Client: The target is the ribonuclease P protein component from Vesicomyosocius okutanii subsp. Calyptogena okutanii: MSFRLTRNLRVLKPFDYKTIFKHGKIIKGQYWQVLARKIDTPEPRLGLAISKKVHRLAIDRNKTKRIARETFRTHQNDLNHWEFIVMAEHSKPAKNSIMTNDLLHLFKKIITY

The starting nanobody, numbered sequentially, is: EVQLLESGGGEVQPGGSLRLSCAASGFTFSRSFLSWYRQAPGKQREWVSTILSSGTTFYAESVKGRFTISRDNAKNTLYLQMSSLRAEDTAVYYCAKLNVSKELEPIEFDSWGQGTLVTVKP

The two are predicted to dock like this:
Amino acid sequence: MSFRLTRNLRVLKPFDYKTIFKHGKIIKGQYWQVLARKIDTPEPRLGLAISKKVHRLAIDRNKTKRIARETFRTHQNDLNHWEFIVMAEHSKPAKNSIMTNDLLHLFKKIITY
Amino acid sequence: EVQLLESGGGEVQPGGSLRLSCAASGFTFSRSFLSWYRQAPGKQREWVSTILSSGTTFYAESVKGRFTISRDNAKNTLYLQMSSLRAEDTAVYYCAKLNVSKELEPIEFDSWGQGTLVTVKP
């Protein structure tokens, strides 16, 4: 089972941002905002932008980052040909399962587009 | 009604600096994604920089290290600090607001200002 997050799955190259903002898609849920674009290579990629301005407490940011990484890692075989920037929404953090299901819903909407 | 008003453009020498401002009203500024775009004569509008509601910033490669995007949520104002200006930076600069929804949408900015002209002398 290859659900471990690899180095290339965690990193967006800086110049990819022009392409995301020119050709990408965006969606929000209750706890997340997700920027996404389709990529020519099969390996999916994840970037995180979890801000102190959204979640002031470091424990909340770390929880949010862990949920995003784990959700991506455990479903990465379904996310092929996509790269994502995952951000927190301006809402109070919730139970892990609720936040996970919200993010999975957003990923599903993106990949079936 | 959403309103965006750019100001601060003008003529500068190569290597000079300008600060552009975009005064905003009619929406929740602090929760919006905001961008600068520019359009040189005879060219398509191009993306310059974006600042997220979180304060995270992104830059086009052509301006990285020379331009700084920032926002003042208390004044509902977006800024672009431009330095080391070059002739190729000559353009009308536009600020824009992205509206984010629960539906998956292309990244499109739904409101634009009128623009402010920046001329860098040859």
């Amino acid at each position: 089972m290859s659900f471990r997050l690899t180095r290339n799955l965690r990193v967006l190259k800086p110049f990819d941002y022009k392409t995301i903002f020119k050709h990408g898609k965006i969606i929000k849920g209750q706890y997340w905002q997700v920027l996404a674009r389709k990529i020519d290579t099969p390996e999916p990629r994840l970037g995180l932008a979890i801000s102190k301005k959204v979640h002031r407490l470091a424990i909340d940011r770390n929880k949010t980052k862990r949920i995003a990484r784990e959700t991506f890692r455990t479903h990465q075989n379904d996310l092929n040909h996509w790269e994502f920037i995952v951000m927190a929404e301006h809402s109070k953090p919730a139970k892990n399962s609720i936040m996970t299901n919200d993010l999975l819903h957003l990923f599903k909407k993106i990949i079936t587009y | 009604e959403v309103q965006l008003l750019e100001s601060g453009g003008g003529e500068v020498q190569p290597g000079g600096s300008l600060r552009l401002s975009c005064a905003a009203s009619g929406f929740t500024f602090s929760r919006s994604f905001l961008s600068w775009y520019r359009q040189a004569p005879g060219k398509q509008r191009e993306w310059v920089s974006t600042i997220l509601s979180s304060g995270t910033t992104f830059y086009a490669e052509s301006v990285k290290g020379r331009f700084t995007i920032s926002r003042d949520n208390a004044k509902n104002t977006l800024y672009l600090q431009m330095s080391s200006l070059r002739a190729e930076d000559t353009a009308v600069y536009y600020c824009a607001k992205l509206n984010v929804s629960k539906e998956l949408e292309p990244i499109e900015f739904d409101s634009w200002g009128q623009g402010t002209l920046v001329t860098v002398k040859p």

Consultant: Every structure and effect on binding here comes from computation rather than experiment.

Client: The first round pairs S53N with L104Y. Binder Ser53 in CDR2 hydrogen-bonds to target His90, and Leu104 in CDR3 rests against target Lys25, Ile27, Ile110 and Tyr113. Does binding get worse or better?

Consultant: Worse, the predictions say, so both are dropped. No reliable complex emerges to show which is responsible.

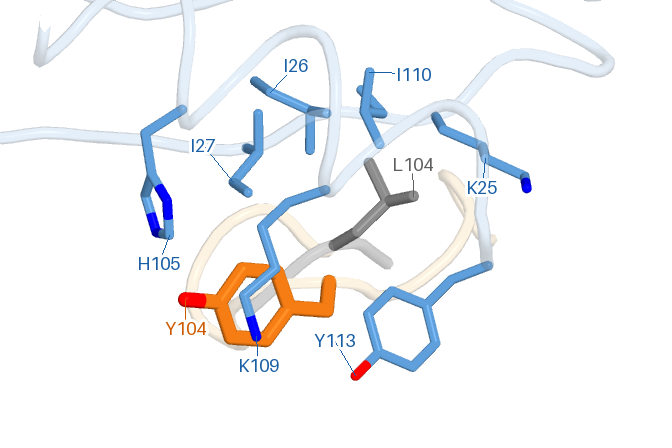
L104Y near target Ile27, Ile110 and Tyr113, with the old side chain gray, the new one orange and target residues blue. Each close-up shows one of several predicted models, with close polar atoms joined by dashes; a bond that most other predictions lack is treated as absent in the text.

Client: Binder Thr50 in CDR2 touches target Phe21, while Pro106 in CDR3 grazes target Gly24 and Lys25. Do T50M and P106K compromise recognition?

Consultant: Yes, predicted recognition suffers, and neither stays. The binder's placement is uncertain, but methionine may crowd the interface, or losing proline may loosen the loop.

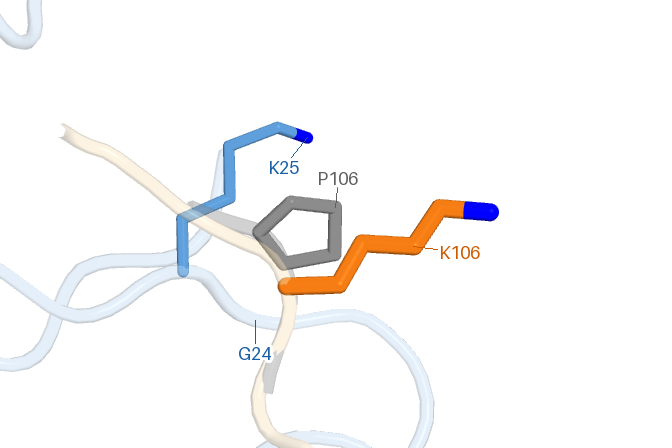
P106K beside target Gly24 and Lys25.

Client: Binder Ser101 in CDR3 pairs backbones with target Lys28, and Leu104 still occupies the target's Ile27 patch. Do S101T and L104V sacrifice binding strength?

Consultant: No, predicted strength improves, making this the working design. Thr101 keeps the backbone bond, and Val104 retains leucine's partners while adding target Lys109. The shorter side chain may fit more comfortably.

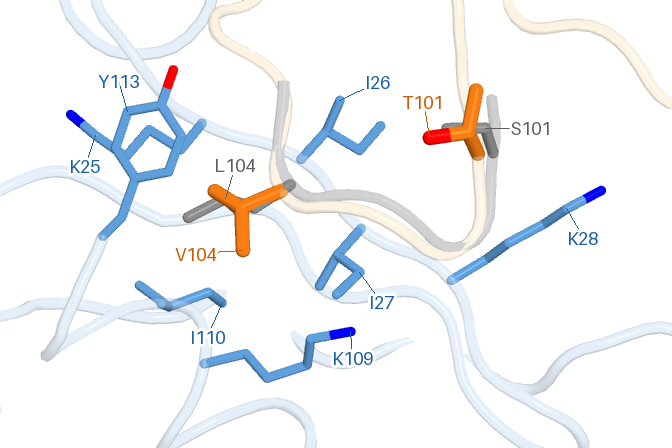
L104V and S101T with target Ile27, Lys28, Lys109 and Tyr113.

Client: Binder Phe58 in CDR2 meets target Tyr17 and Phe21. In CDR3, Glu103 forms a salt bridge with target Lys109, and Ile107 lies among target residues including Phe21 and Ile26, pairing backbones with Gly24. Is binding worse or better with F58I, E103M and I107W?

Consultant: Much worse, most likely, with no dependable arrangement, so all are discarded. A lost ring, a lost charge or excess bulk could each contribute.

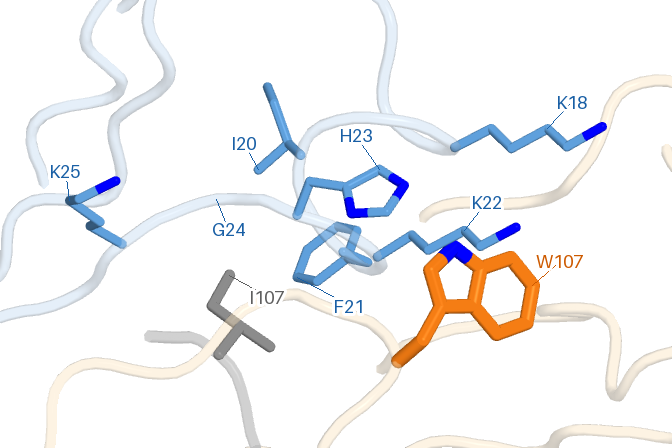
I107W overlaid on the earlier pose, near target Phe21, Gly24 and Lys25.

Client: In CDR3, Lys102 makes a backbone hydrogen bond to target Lys109, and Glu105 pairs backbones with target Ile26. Do K102Y and E105Q compromise recognition?

Consultant: No, modelled recognition improves, and both are kept. Tyr102 lies against target Lys28 and Gly29, while Gln105 keeps its bond and also leans on Ile26. Either added contact may help.

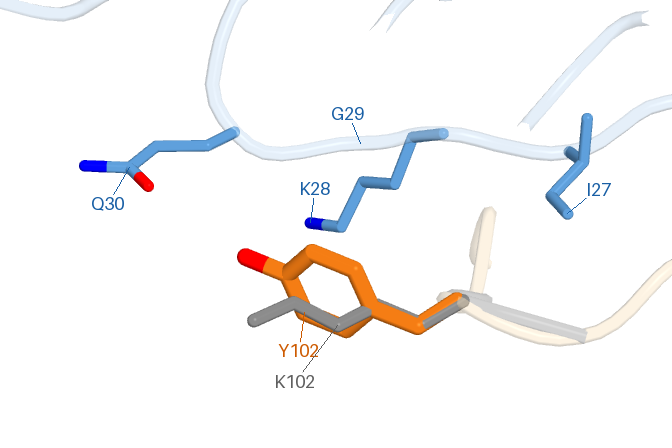
K102Y beside target Lys28 and Gly29.

Client: Do F58D and I107P sacrifice strength? Both original binder residues touch target Phe21, and Ile107 bonds to target Gly24.

Consultant: Yes, the predicted loss is large, leaving no credible complex, and neither is kept. Aspartate would put charge against aromatic rings, and proline lacks the backbone NH that the bond may need.

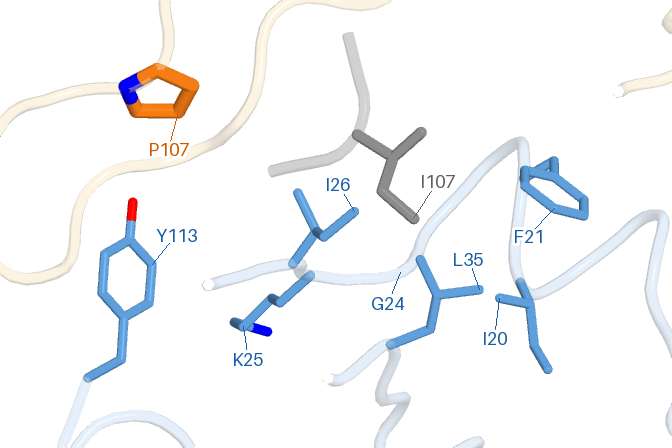
I107P overlaid on the earlier pose, near target Phe21, Gly24 and Ile26.

Client: Binder Gln105 both touches and bonds to target Ile26. Does Q105V make binding worse or better?

Consultant: Most likely neither, so glutamine stays. Valine loses the packing but keeps the backbone bond, and binder Tyr102 gains one to target Lys109. The backbone seems to matter most here.

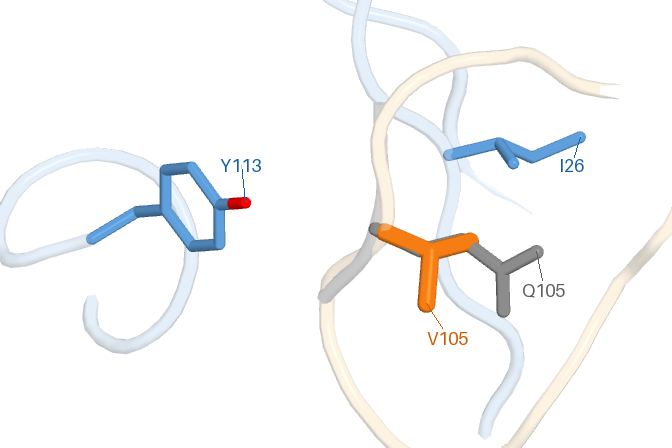
Q105V with target Ile26 and Tyr113.

Client: In CDR2, Leu52 contacts target Met87, and Ser53 now only brushes target Gln33 and His90. Do L52F and S53T compromise recognition?

Consultant: No, computed recognition improves, and both join the working design. Phe52 reaches target Phe21 as well as Met87, and Thr53 hydrogen-bonds to Gln33. Wider hydrophobic coverage, the new bond or both could account for it.

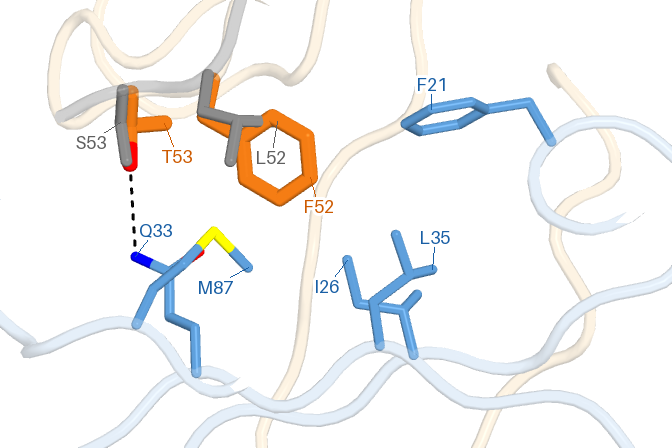
L52F and S53T with target Phe21, Gln33 and Met87.

Client: Binder Arg31 in CDR1 sits near the similarly charged target Lys28, whose backbone pairs with binder Thr101. Do R31Y and T101I sacrifice strength?

Consultant: Yes, predicted strength falls sharply, and both are rejected. Removing repulsion would ordinarily help, and without a trustworthy structure the loss is unexplained.

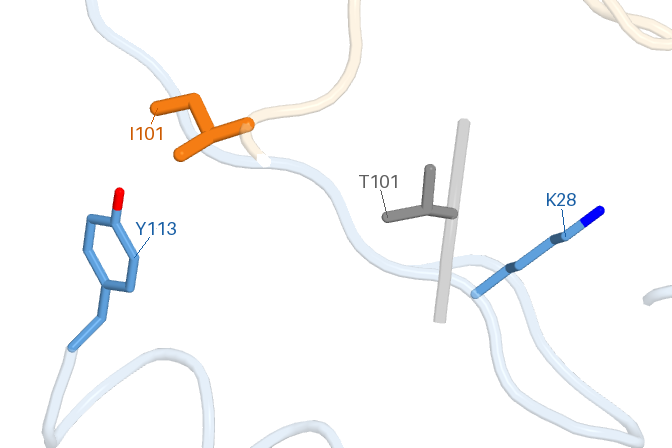
T101I overlaid on the earlier pose, with target Lys28 and Tyr113.

Client: Ser54 in CDR2 skims the target around Val54. In CDR3, Val100 touches target Ile26, Ile27 and Lys28, while Phe109 has no steady partner. Is binding worse or better with S54N, V100I and F109W?

Consultant: Better, by prediction, and all carry forward. Asn54 touches target Val54 and bonds to the backbone of target Ala88. Ile100 adds target Gln33, and Trp109 bonds to the backbone of target Phe21, presumably through the ring NH that phenylalanine lacks. The credit cannot be divided.

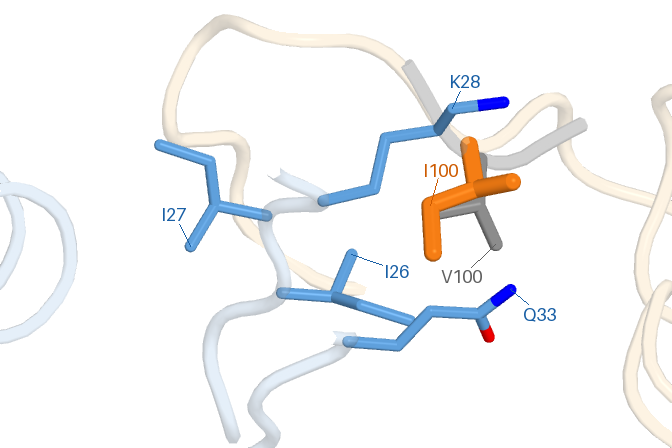
V100I with target Ile26, Ile27, Lys28 and Gln33.

Client: Phe33 in CDR1 rests on target Ile26, and binder Phe58 now nestles among target Tyr17, Phe21, Leu35, Ala49, Ile85 and Met87. Do F33Y and F58Y compromise recognition?

Consultant: Yes, severely in the predictions, with no settled placement, so both phenylalanines stay. Each substitution adds a hydroxyl, which may be costly to bury in nonpolar surroundings.

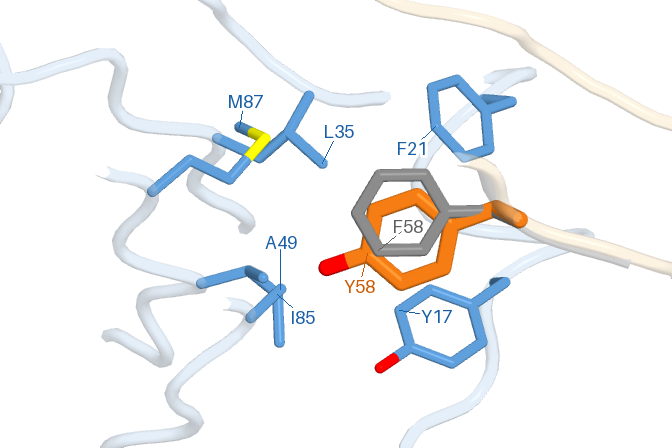
F58Y overlaid on the earlier pose, among target Tyr17, Phe21, Ile85 and Met87.

Client: Gly55 in CDR2 hardly reaches target Lys53, while binder Ile107 covers target Phe21 and Gly24 through Ile26. Do G55Y and I107S sacrifice strength?

Consultant: Yes, a large loss is expected, and both are dropped. No convincing complex forms. Serine would give up hydrophobic contact, though replacing glycine could also strain CDR2.

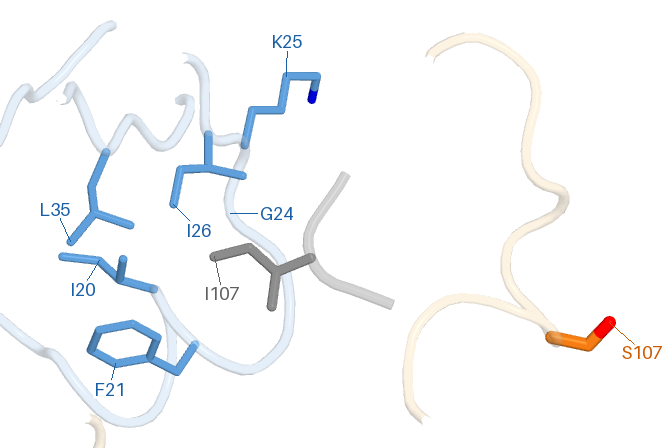
I107S overlaid on the earlier pose, near target Phe21, Gly24 and Ile26.

Client: Is binding worse or better with F33Y alone, at the ring touching target Ile26?

Consultant: Much worse, most likely, again without a reliable placement, so Phe33 remains. This hydroxyl is enough to do the damage, perhaps because it lacks room or a bonding partner. The effect of F58Y alone stays unknown.

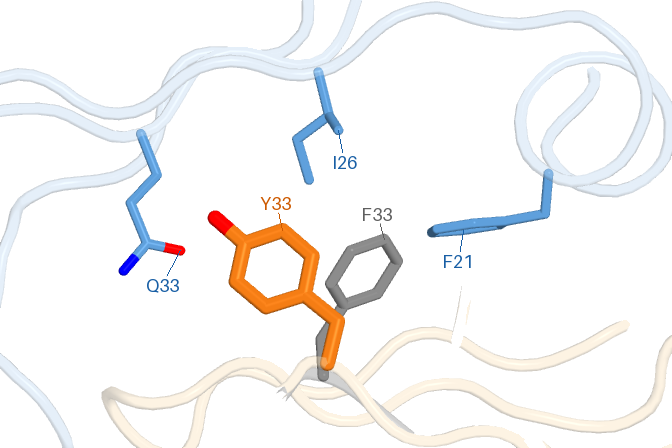
F33Y overlaid on the earlier pose, with target Phe21, Ile26 and Gln33.

Client: Binder Phe52 now contacts target Phe21, Ile26, Leu35 and Met87, and Val104 holds the target patch that includes Lys109. Do the reversions F52L and V104L compromise recognition?

Consultant: Yes, predicted recognition declines, and neither is adopted. Leu52 reaches only target Phe21 and Met87, while Leu104 loses target Lys109, as does the backbone bond from binder Tyr102. Either site could be responsible.

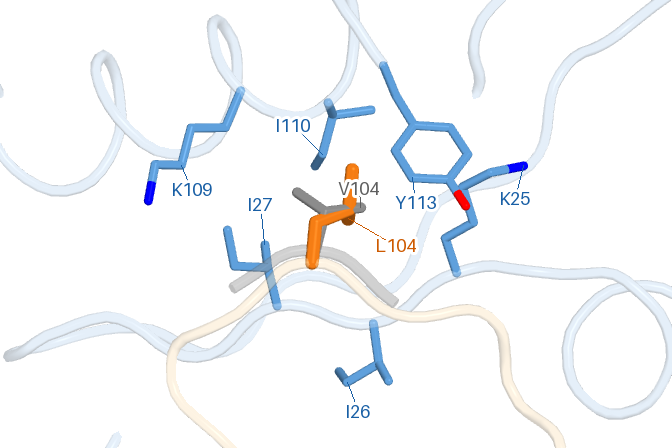
V104L with target Ile27, Lys109, Ile110 and Tyr113.

Client: Does F52L sacrifice strength when paired with N54S? Phe52 has those same partners, and binder Asn54 engages target Val54 and Ala88.

Consultant: Yes, modelled strength drops, so the working design stands. Leu52 again covers less, and Ser54 loses the bond to Ala88. Both losses plausibly contribute.

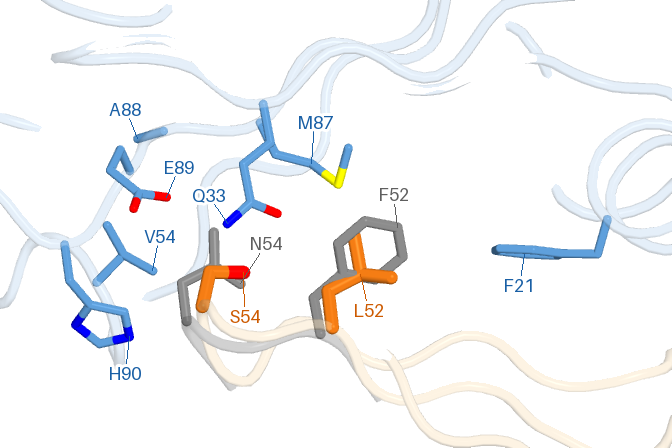
N54S and F52L with target Phe21, Val54, Met87 and Ala88.

Client: Binder Val104 sits against target Ile27, Ile110 and their neighbours, and Gln105 pairs with target Ile26. Is binding worse or better with V104W and Q105I?

Consultant: Far worse, by prediction, with no clear bound arrangement, and both are discarded. Since position 105 tolerates valine, tryptophan's bulk is the likelier cause, though it isn't isolated.

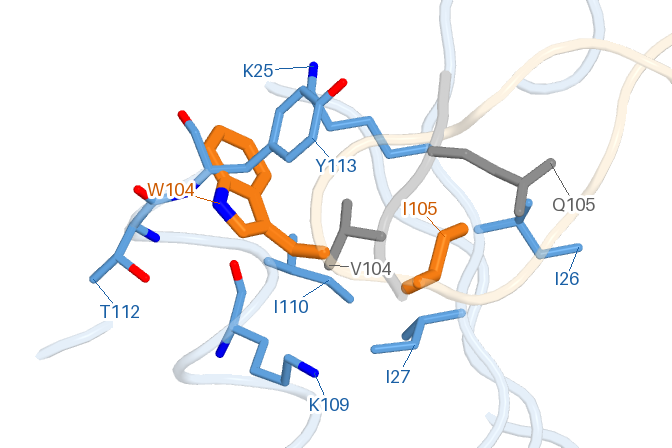
V104W and Q105I overlaid on the earlier pose, near target Ile26, Ile27, Ile110 and Tyr113.

Client: Does V104L alone, in that same patch, compromise recognition?

Consultant: Yes, computed recognition is greatly compromised, so valine stays. Leucine loses target Lys109, binder Pro106 leaves target Tyr113, and binder Tyr37 loses its bond to the backbone of target Phe21. The longer side chain may shift the whole binder. The contacts don't explain why the loss is milder alongside F52L.

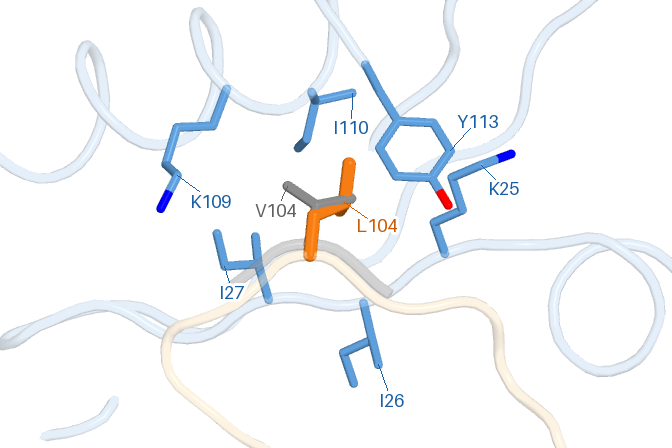
V104L beside target Lys25, Ile27, Lys109 and Tyr113.

Client: Binder Phe52 spans target Phe21, Ile26, Leu35 and Met87. Does F52M sacrifice strength?

Consultant: No, predicted strength improves, and methionine is kept. It touches only Phe21 and Met87, just as leucine does, so the contacts don't explain the gain. Its flexible chain may simply fit with less strain.

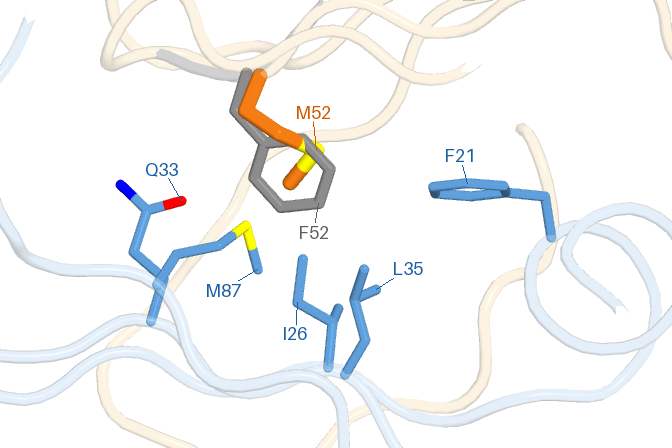
F52M with target Phe21, Ile26, Leu35 and Met87.

Client: Which design comes out best overall?

Consultant: This one, predicted to bind far better than the start, with a confidently modelled interface. It carries L52M, S53T, S54N, V100I, S101T, K102Y, L104V, E105Q and F109W: EVQLLESGGGEVQPGGSLRLSCAASGFTFSRSFLSWYRQAPGKQREWVSTIMTNGTTFYAESVKGRFTISRDNAKNTLYLQMSSLRAEDTAVYYCAKLNITYEVQPIEWDSWGQGTLVTVKP

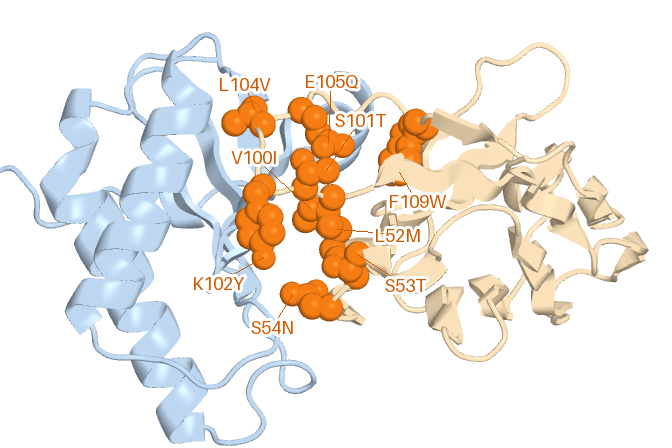
The whole final complex, with the target pale blue, the binder pale orange and side chains that differ from the start as orange spheres.

Client: What does this target want from a binder?

Consultant: The predictions favor hydrophobic cover over target Tyr17, Phe21, Ile26 and Met87. The binder supplies it with aromatic Phe33, Trp47 and Phe58, flexible Met52, and branched Ile100 and Ile107.

They also favor backbone pairing from binder positions 101, 105 and 107 to target Lys28, Ile26 and Gly24, with compact Val104 against target Ile27 and Ile110. Around that core, binder Thr53, Asn54 and Trp109 offer hydrogen bonds, Tyr102 adds packing, and Glu103 meets the charge of target Lys109, although none of these five is tested alone.

The clearest things to avoid are tyrosine at binder position 33 and leucine at 104. Aromatics at 104 and replacements for Phe58 or Ile107 also fare poorly, but that evidence comes only from combined substitutions.